# A nanobody interface on an acyl carrier protein

A serine flanked by an aspartate and an isoleucine is the most distinctive residue of this site on an acyl carrier protein from Myxococcota. In this family, that serine normally bears the phosphopantetheine arm that holds acyl chains. Around it lie both acidic and hydrophobic side chains.

Target sequence: MTKEEIFEKIQSVLVDSFELDPSCVVPTAHLMDDLDLDSIDAIDLAVAIERETSLDISEEELRSLRIVQDAVDLIERRLAEA

Starting nanobody (VHH) sequence: QVQLQESGGGLVQAGGSLRLSCAASGNISNLRTMGWYRQAPGKEREFVASIKRNGRTKYADSVKGRFTISRDNAKNTVYLQMNSLKPEDTAVYYCAVIRLTGDSWLDEEEYWGQGTQVTVSS

Structure prediction before any mutation:
């Protein structure tokens, strides 16, 4: 998958499952400060990613995410290693 | 530390209304999600409603259309307006708050109030 395709999937999850405004879900958006996501949302995002990609995202990996692009980059790396 | 003080509970007749309040005090910087849960005798604690800092709300199906959650960020207070109350709404209502404690979205602490009793008589 390309980075663009990965971003579109993440944006779709954030919009559809977290009811976020699509215009706010941009690569540079801060997960906590801009999107107002918390630890419950982090767990839910990890579950959604596993459903879409079969990747098992670790707590350490989730903890490292700060902006939307970080999640895109993580998934790209993990898919390349599979 | 965060202290949560619920108020507004009591006895009310079916069809009536109550407004619960929960004020957060102490280390109240970076309060994120605030919400309400309830536990009836002999039942498990259940989610009622939550509200995020930006105003996004979520409700349990059993209370949609009857309960309204709101918050005043300047006062760090969350409210639950309960209308059209039924005997089945009788429970202890608990306030819960998530506070951000670090740089990761996993760096959070969860705080709970002591609960306030709501009793709805027929």
């Amino acid at each position: 998958m390309t980075k663009e395709e990965i971003f579109e999937k993440i944006q779709s999850v954030l919009v559809d499952s977290f009811e976020l405004d699509p215009s706010c879900v941009v690569p540079t958006a801060h997960l906590m400060d801009d999107l107002d996501l918390d630890s419950i949302d982090a767990i839910d995002l990890a579950v959604a990613i596993e459903r879409e990609t079969s990747l098992d995202i670790s707590e350490e990996e989730l903890r490292s995410l700060r902006i939307v692009q970080d999640a895109v980059d993580l998934i790209e790396r993990r898919l390349a290693e599979a | 530390q965060v202290q949560l003080q619920e108020s507004g509970g009591g006895l009310v007749q079916a069809g009536g209304s109550l407004r619960l309040s929960c004020a957060a005090s102490g280390n109240i910087s970076n309060l994120r999600t605030m919400g309400w849960y309830r536990q009836a005798p002999g039942k498990e604690r259940e989610f009622v409603a939550s509200i995020k800092r930006n105003g996004r709300t979520k409700y349990a199906d059993s209370v949609k259309g009857r309960f309204t959650i709101s918050r005043d960020n300047a006062k760090n207070t969350v409210y639950l307006q309960m209308n059209s109350l039924k005997p089945e709404d009788t429970a202890v209502y608990y306030c819960a708050v998530i506070r951000l404690t670090g740089d990761s979205w996993l760096d959070e602490e969860e705080y709970w109030g002591q609960g306030t009793q709501v009793t709805v008589s027929s």

All structures were generated by modelling, and effects on binding were predicted from them rather than measured. Residues are numbered sequentially along each chain, not by an antibody scheme. Each trial made one or more substitutions in the binder, starting from the running best and being compared with it.

## CDR2 and the tip of CDR3

Trial 1 made the substitution K52F in CDR2, where lysine had packed against the target's Asp36 and formed salt bridges with Asp38 and Asp41. The predicted effect was negative. No reliable complex emerged, so the new contacts were unknown. In this setting, an uncharged ring probably failed to make up for two lost salt bridges.

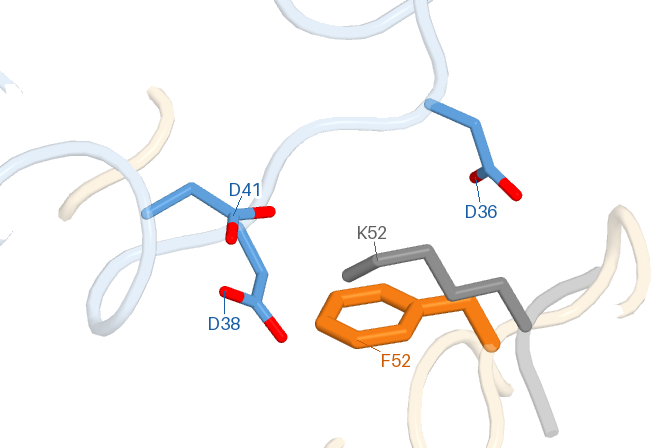
K52F near the target's Asp36, Asp38 and Asp41, with the old side chain gray, the new one orange and target residues blue. In every panel, a dashed line is a polar contact in that particular model; a bond that most other predictions lack is treated as absent in the text.

Trial 2 introduced L106I in CDR3. The leucine had rested against the target's Ser39, Glu59, Leu62 and Arg63. This also had a negative predicted effect, and the binder could not be placed with confidence. Isoleucine is equally large but branches nearer the backbone, which suggested that shape mattered here.

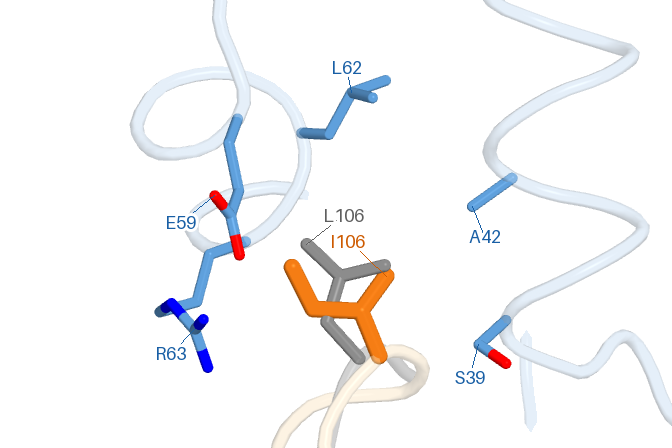
L106I beside the target's Ser39, Glu59, Leu62 and Arg63.

Trial 3 combined R32K in CDR1 with W105Q in CDR3. The arginine had touched the target's Met32, paired with Asp36 and hydrogen-bonded to the Leu37 backbone. The tryptophan had packed among the target's Leu31, Met32, Leu37, Ala42 and Leu45, with hydrogen bonds to the backbones of Ser39 and Leu62. The predicted effect was strongly negative, and the binding geometry was uncertain. Polar glutamine seemed ill suited to so hydrophobic a pocket, although the two substitutions could not be separated.

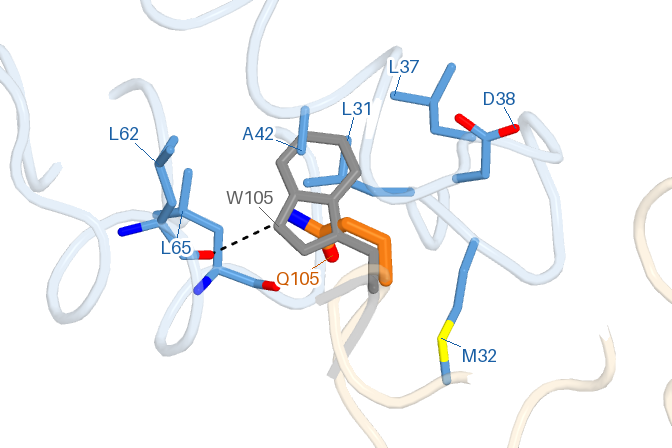
W105Q among the target's Leu31, Met32, Leu37, Ala42 and Leu62.

Trial 4 paired K52R with L106I, altering the lysine that bridged the target's Asp38 and Asp41 and the leucine beside its Leu62 and Arg63. The predicted effect was negative, again without a dependable structure. Since L106I had been unfavorable alone, little could be learned about arginine at position 52.

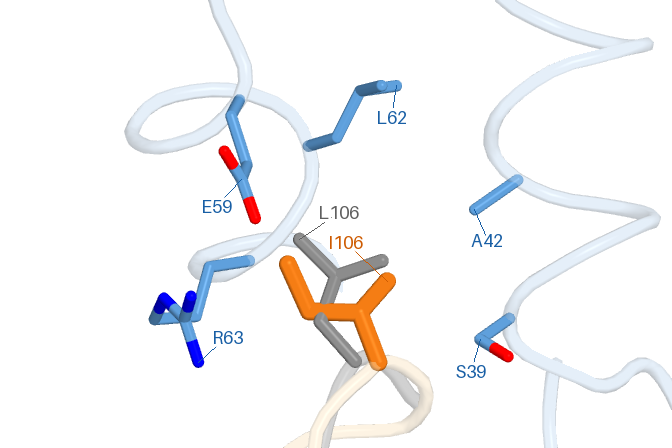
L106I next to the target's Ser39, Glu59, Leu62 and Arg63.

In trial 5, L106S replaced the same leucine, which lay between the target's Ser39 and its helix bearing Glu59, Leu62 and Arg63. A large negative effect was predicted. The modelling settled on no clear arrangement, but a small polar serine would be expected to leave much of that space unfilled.

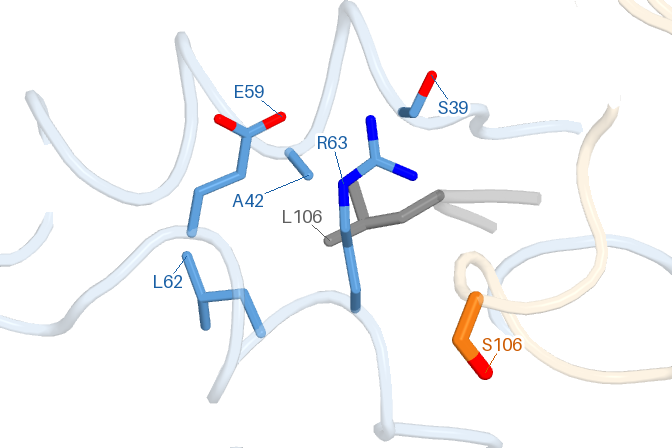
L106S facing the target's Ser39, Glu59, Leu62 and Arg63.

## CDR1 and the body of CDR3

Trial 6 brought together T33L and D107L. The binder's Thr33 had hydrogen-bonded to the target's Asp38, and its Asp107 had formed a salt bridge with the target's Arg63. The predicted effect was strongly negative, with no trustworthy placement. Leucine can supply neither interaction, so either loss, or both, may have been responsible.

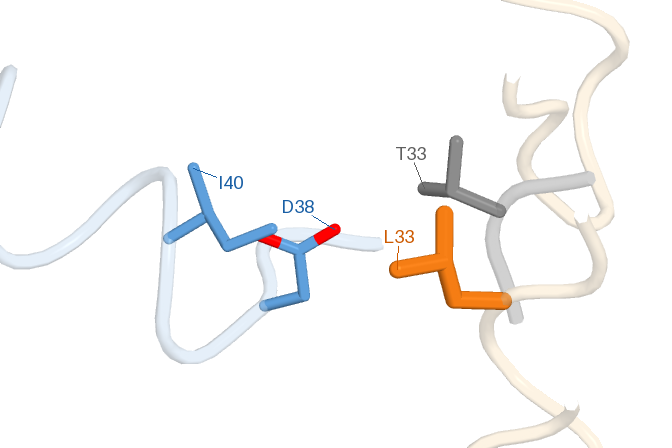
T33L near the target's Asp38 and Ile40.

Trial 7 tested S104R, at a CDR3 serine that had packed against the target's Arg63 and hydrogen-bonded to its backbone. Here the predicted effect was large and negative. The new contacts could not be established, but a long cationic side chain may have been crowded and repelled by the target's Arg63 and Arg66.

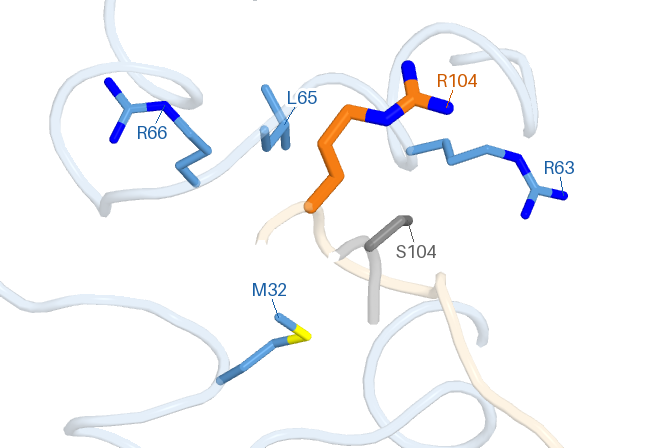
S104R beside the target's Arg63, Leu65 and Arg66.

Trial 8 made W105Y, changing the residue that filled the hydrophobic pocket around the target's Met32 and Leu37. The predicted effect was strongly negative, and no convincing complex formed. Aromatic character alone was apparently insufficient, perhaps because tyrosine lacks both the breadth of the indole ring and its hydrogen-bonding NH.

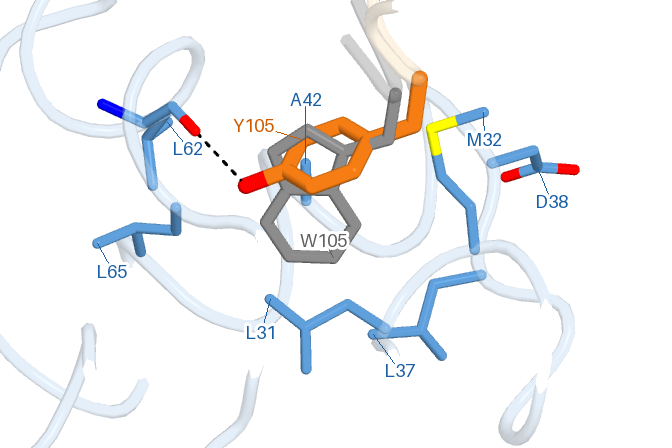
W105Y among the target's Leu31, Met32, Leu37, Ala42 and Leu62.

Trial 9 joined R32K to R56H. The binder's Arg32 had engaged the target's Met32, Asp36 and Leu37, whereas Arg56 in CDR2 had only grazed the target's Phe18, Glu19, Leu20 and Leu35. The pair had a negative predicted effect and left the binder's position uncertain. Lysine offers fewer hydrogen bonds than arginine and histidine is mostly uncharged, so either could have weakened the hold on this acidic surface.

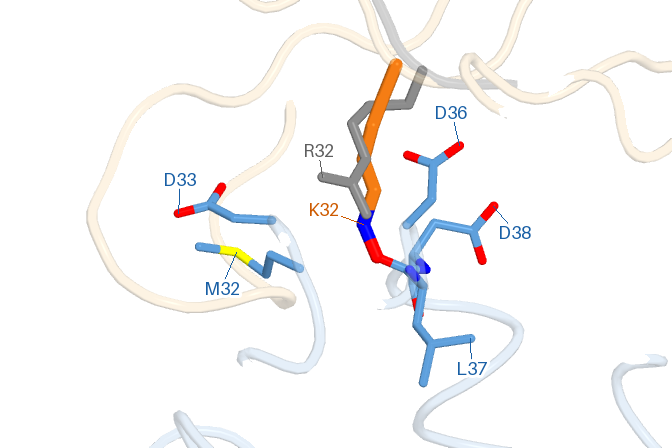
R32K near the target's Met32, Asp36, Leu37 and Asp38.

In trial 10, L106W replaced the leucine that touched the target's Ser39, Glu59, Leu62 and Arg63. The predicted effect was negative. No reliable structure was available, but the indole was plausibly too bulky for the space that leucine occupied.

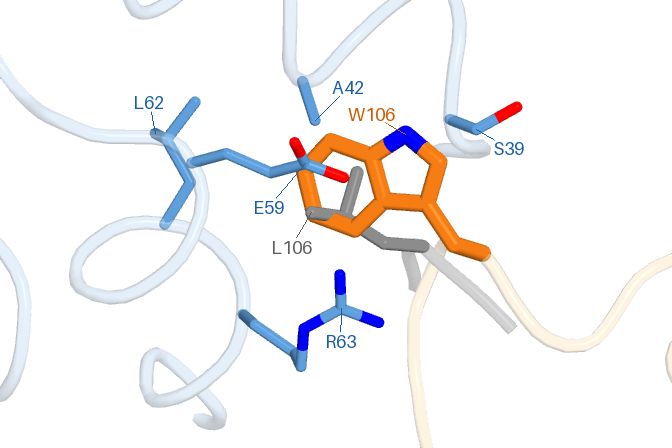
L106W against the target's Ser39, Glu59, Leu62 and Arg63.

## The acidic stretch from Asp33 to Asp38

Trial 11 introduced N54L in CDR2, where asparagine had packed against the target's Asp36 and hydrogen-bonded to it through the binder's backbone. The predicted effect was positive, and this design became the running best. Leucine kept both contacts, while the binder's Arg53 and Arg56 gained hydrogen bonds to the target backbone at Asp33 and Asp36, respectively. The amide was evidently dispensable, and leucine may have helped the loop settle closer.

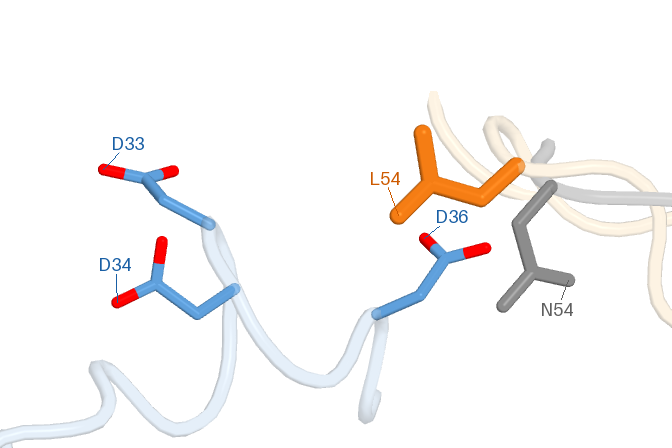
N54L beside the target's Asp33, Asp34 and Asp36.

Trial 12 made L100R in CDR3, at a leucine that had packed against the target's Met32. A positive effect was predicted, and the substitution was carried forward. Arginine kept that packing and added a salt bridge to the target's Asp33, while the binder's Trp105 picked up contact with the target's Leu45. A long aliphatic stem ending in a positive charge probably suited this boundary between hydrophobic and acidic surface.

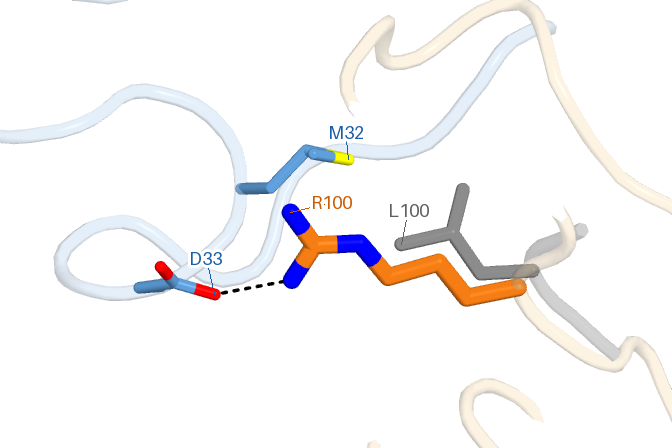
R100 of the L100R substitution near the target's Met32 and Asp33.

Trial 13 tested I98L, at a CDR3 isoleucine that had scarcely reached the target's Asp38. Its predicted effect was positive, so it joined N54L and L100R in the running best. Leucine packed against the target's Asp38 and Ile40, probably because its more distant branch point gave it better reach. This apparently outweighed the loss of the Arg53 hydrogen bond and a closer approach of the binder's Glu108 to the like-charged Asp38.

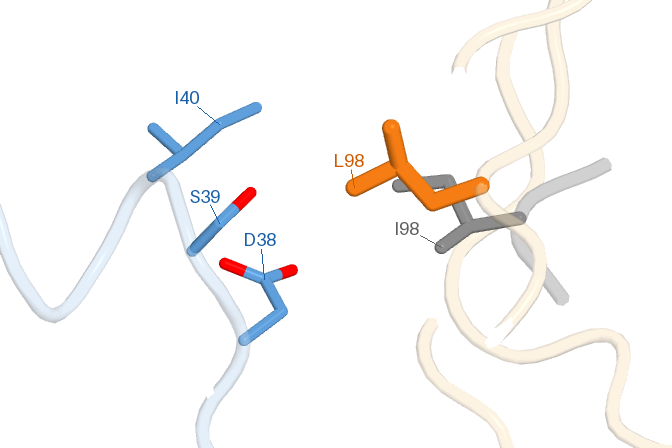
I98L beside the target's Asp38, Ser39 and Ile40.

## The pocket and its flanks

Trial 14 made L106Y, replacing the leucine packed against the target's Ser39, Glu59, Leu62 and Arg63. The predicted effect was strongly negative. Tyrosine kept all four neighbors and added the target's Ala42, but the binder's Trp105 lost its backbone hydrogen bond to Ser39, and Arg32 lost its bond to the target's Leu37. The larger ring may have displaced nearby residues, costing more than the extra packing was worth.

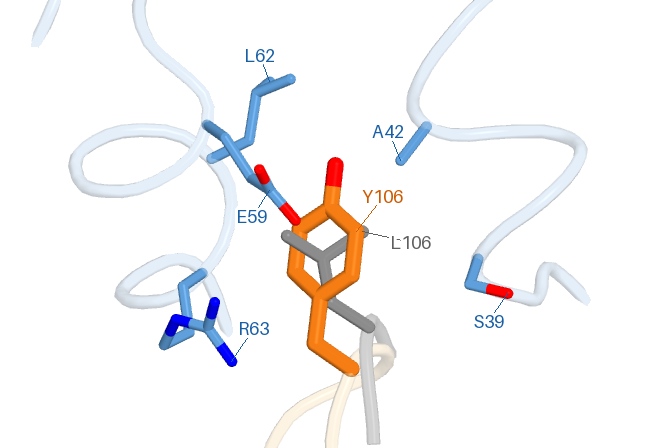
L106Y among the target's Ser39, Ala42, Glu59, Leu62 and Arg63.

Trial 15 combined R56K with the reversal L98I. The binder's Arg56 had by then packed on the target's Leu20 and hydrogen-bonded to the Leu35 backbone, while Leu98 touched the target's Asp38 and Ile40. Together they had a negative predicted effect. Lysine touched only the target's Glu19, isoleucine made no stable contact, and the binder's Lys52 lost its salt bridge to Asp38, although CDR2 gained two hydrogen bonds. The result agreed with trial 13 but did not isolate the cost of R56K.

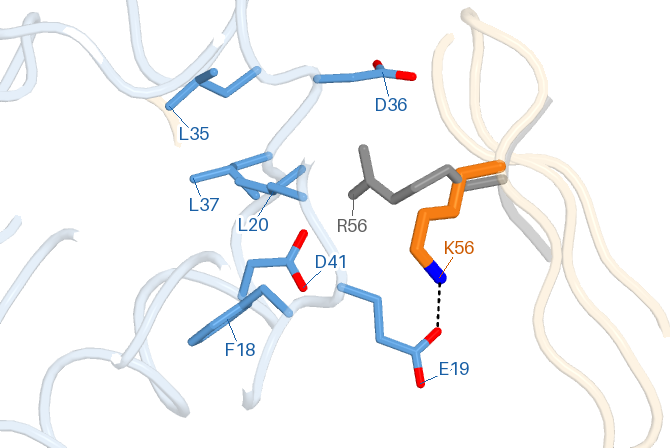
R56K near the target's Glu19, Leu20 and Leu35.

Trial 16 paired T33S with R56Y, changing the threonine bonded to the target's Asp38 and the arginine that engaged its Leu20 and Leu35. The predicted effect was negative. Serine only brushed Asp38, tyrosine kept the Leu20 packing without the hydrogen bond, and the salt bridge from the binder's Lys52 to Asp38 disappeared. The loss of polar contacts was a likely cause, though neither substitution could be singled out.

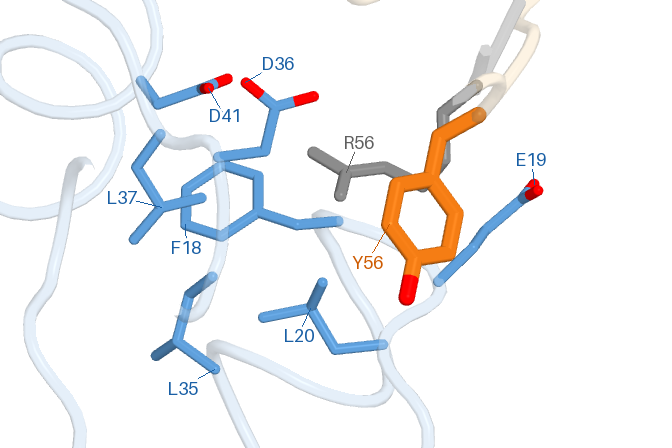
R56Y near the target's Phe18, Leu20 and Leu35.

Trial 17 made W105A, at the tryptophan that packed against the target's Leu31, Met32, Leu37, Ala42 and Leu45. A large negative effect was predicted. Of the tryptophan's contacts, alanine kept only the Met32 packing and the backbone bond to the target's Ser39. The binder's Leu98 also parted from the target's Ile40. As with tyrosine, the pocket seemed to need the full indole.

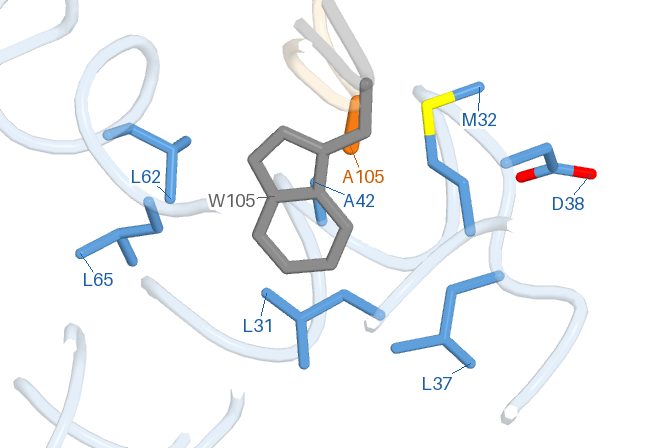
W105A among the target's Leu31, Met32, Leu37, Ala42 and Leu62.

## CDR2 and the surface around Ser39

Trial 18 introduced R53H in CDR2, where arginine had lain only loosely against the target's Asp33 and Asp36. The predicted effect was neutral, and the running best was retained. Histidine grazed Asp36, and the binder's Arg32 lost its hydrogen bond to the target's Leu37. The side chain at position 53 probably contributed little.

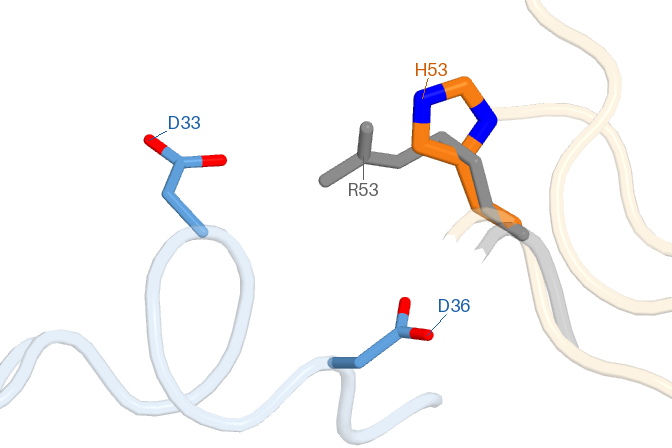
R53H near the target's Asp33 and Asp36.

Trial 19 combined K52F with E108T. The lysine had touched the target's Asp36 and bridged Asp38 and Asp41, while the CDR3 glutamate had hydrogen-bonded to Ser39 but sat close to the like-charged Asp38. The predicted effect was positive, and both substitutions were kept.

Phenylalanine packed against the target's Asp38, Ile40 and Asp41, and threonine held a hydrogen bond to Ser39 without the negative charge. The binder's Thr33 and Gly55 gained backbone hydrogen bonds to the target's Asp38 and Asp36, respectively, although Arg32 lost its salt bridge to Asp36. Removing the glutamate may have relieved repulsion and made the lysine's charge less necessary. That would fit the negative predicted effect of K52F in trial 1, but three other substitutions had accumulated since, and E108T was never tried alone.

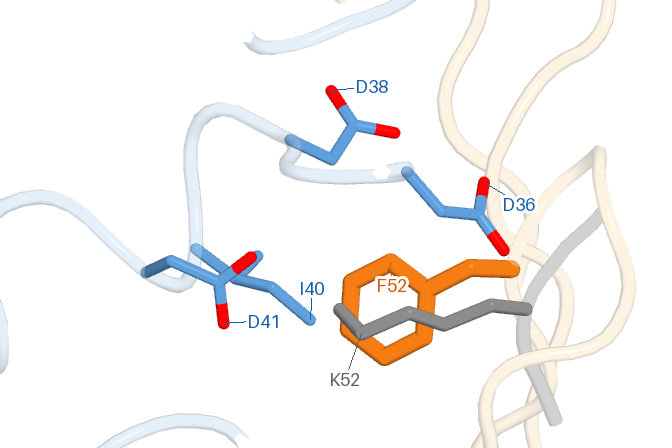
K52F beside the target's Asp38, Ile40 and Asp41.

## The interface as a whole

The best design overall came from trial 19 and carried K52F, N54L, I98L, L100R and E108T. Its interface was modelled with confidence, and the predicted effect relative to the start was strongly positive.

Final nanobody sequence: QVQLQESGGGLVQAGGSLRLSCAASGNISNLRTMGWYRQAPGKEREFVASIFRLGRTKYADSVKGRFTISRDNAKNTVYLQMNSLKPEDTAVYYCAVLRRTGDSWLDTEEYWGQGTQVTVSS

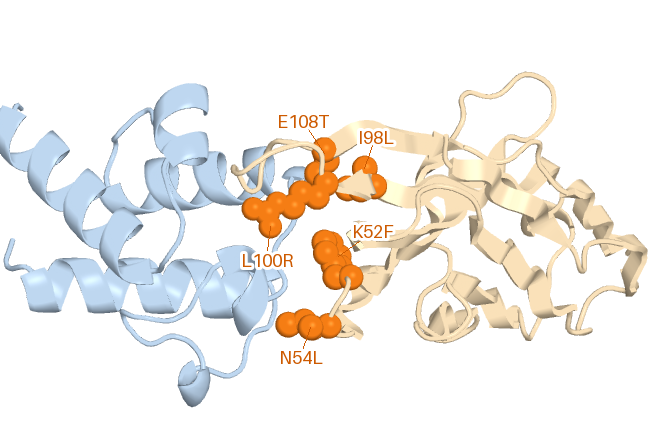
The whole final complex, with the target pale blue, the binder pale orange and side chains that differ from the start as orange spheres.

The predictions favored a binder anchored by two CDR3 residues: tryptophan at 105, in the pocket of the target's Met32, Leu37, Ala42 and Leu45, and leucine at 106, against its Ser39, Leu62 and Arg63. Every replacement tried at either position was unfavorable. Beside them, a small serine at 104 and an aspartate at 107 suited the target's Arg63, although the aspartate was only changed as part of a pair.

Along the acidic stretch, the predictions favored hydrogen-bond donors and well-placed positive charges. In the final model, the binder's Arg32 and Thr33 held the target's Asp38, the CDR2 backbone bonded to Asp36, and the binder's Arg56 and Lys58 paired with the target's Asp41. Arginine at 100 was favorable when introduced, though its salt bridge was not evident in that model. Hydrophobic residues also had a place: leucine at 54 against the target's Asp36, leucine at 98 against Ile40, and phenylalanine at 52 when accompanied by a neutral threonine at 108.

The changes to avoid, on these predictions, were shrinking the tryptophan, reshaping the leucine beside it, placing a bulky positive side chain next to the target's Arg63, and giving up polar contacts to its aspartates without a compensating change nearby.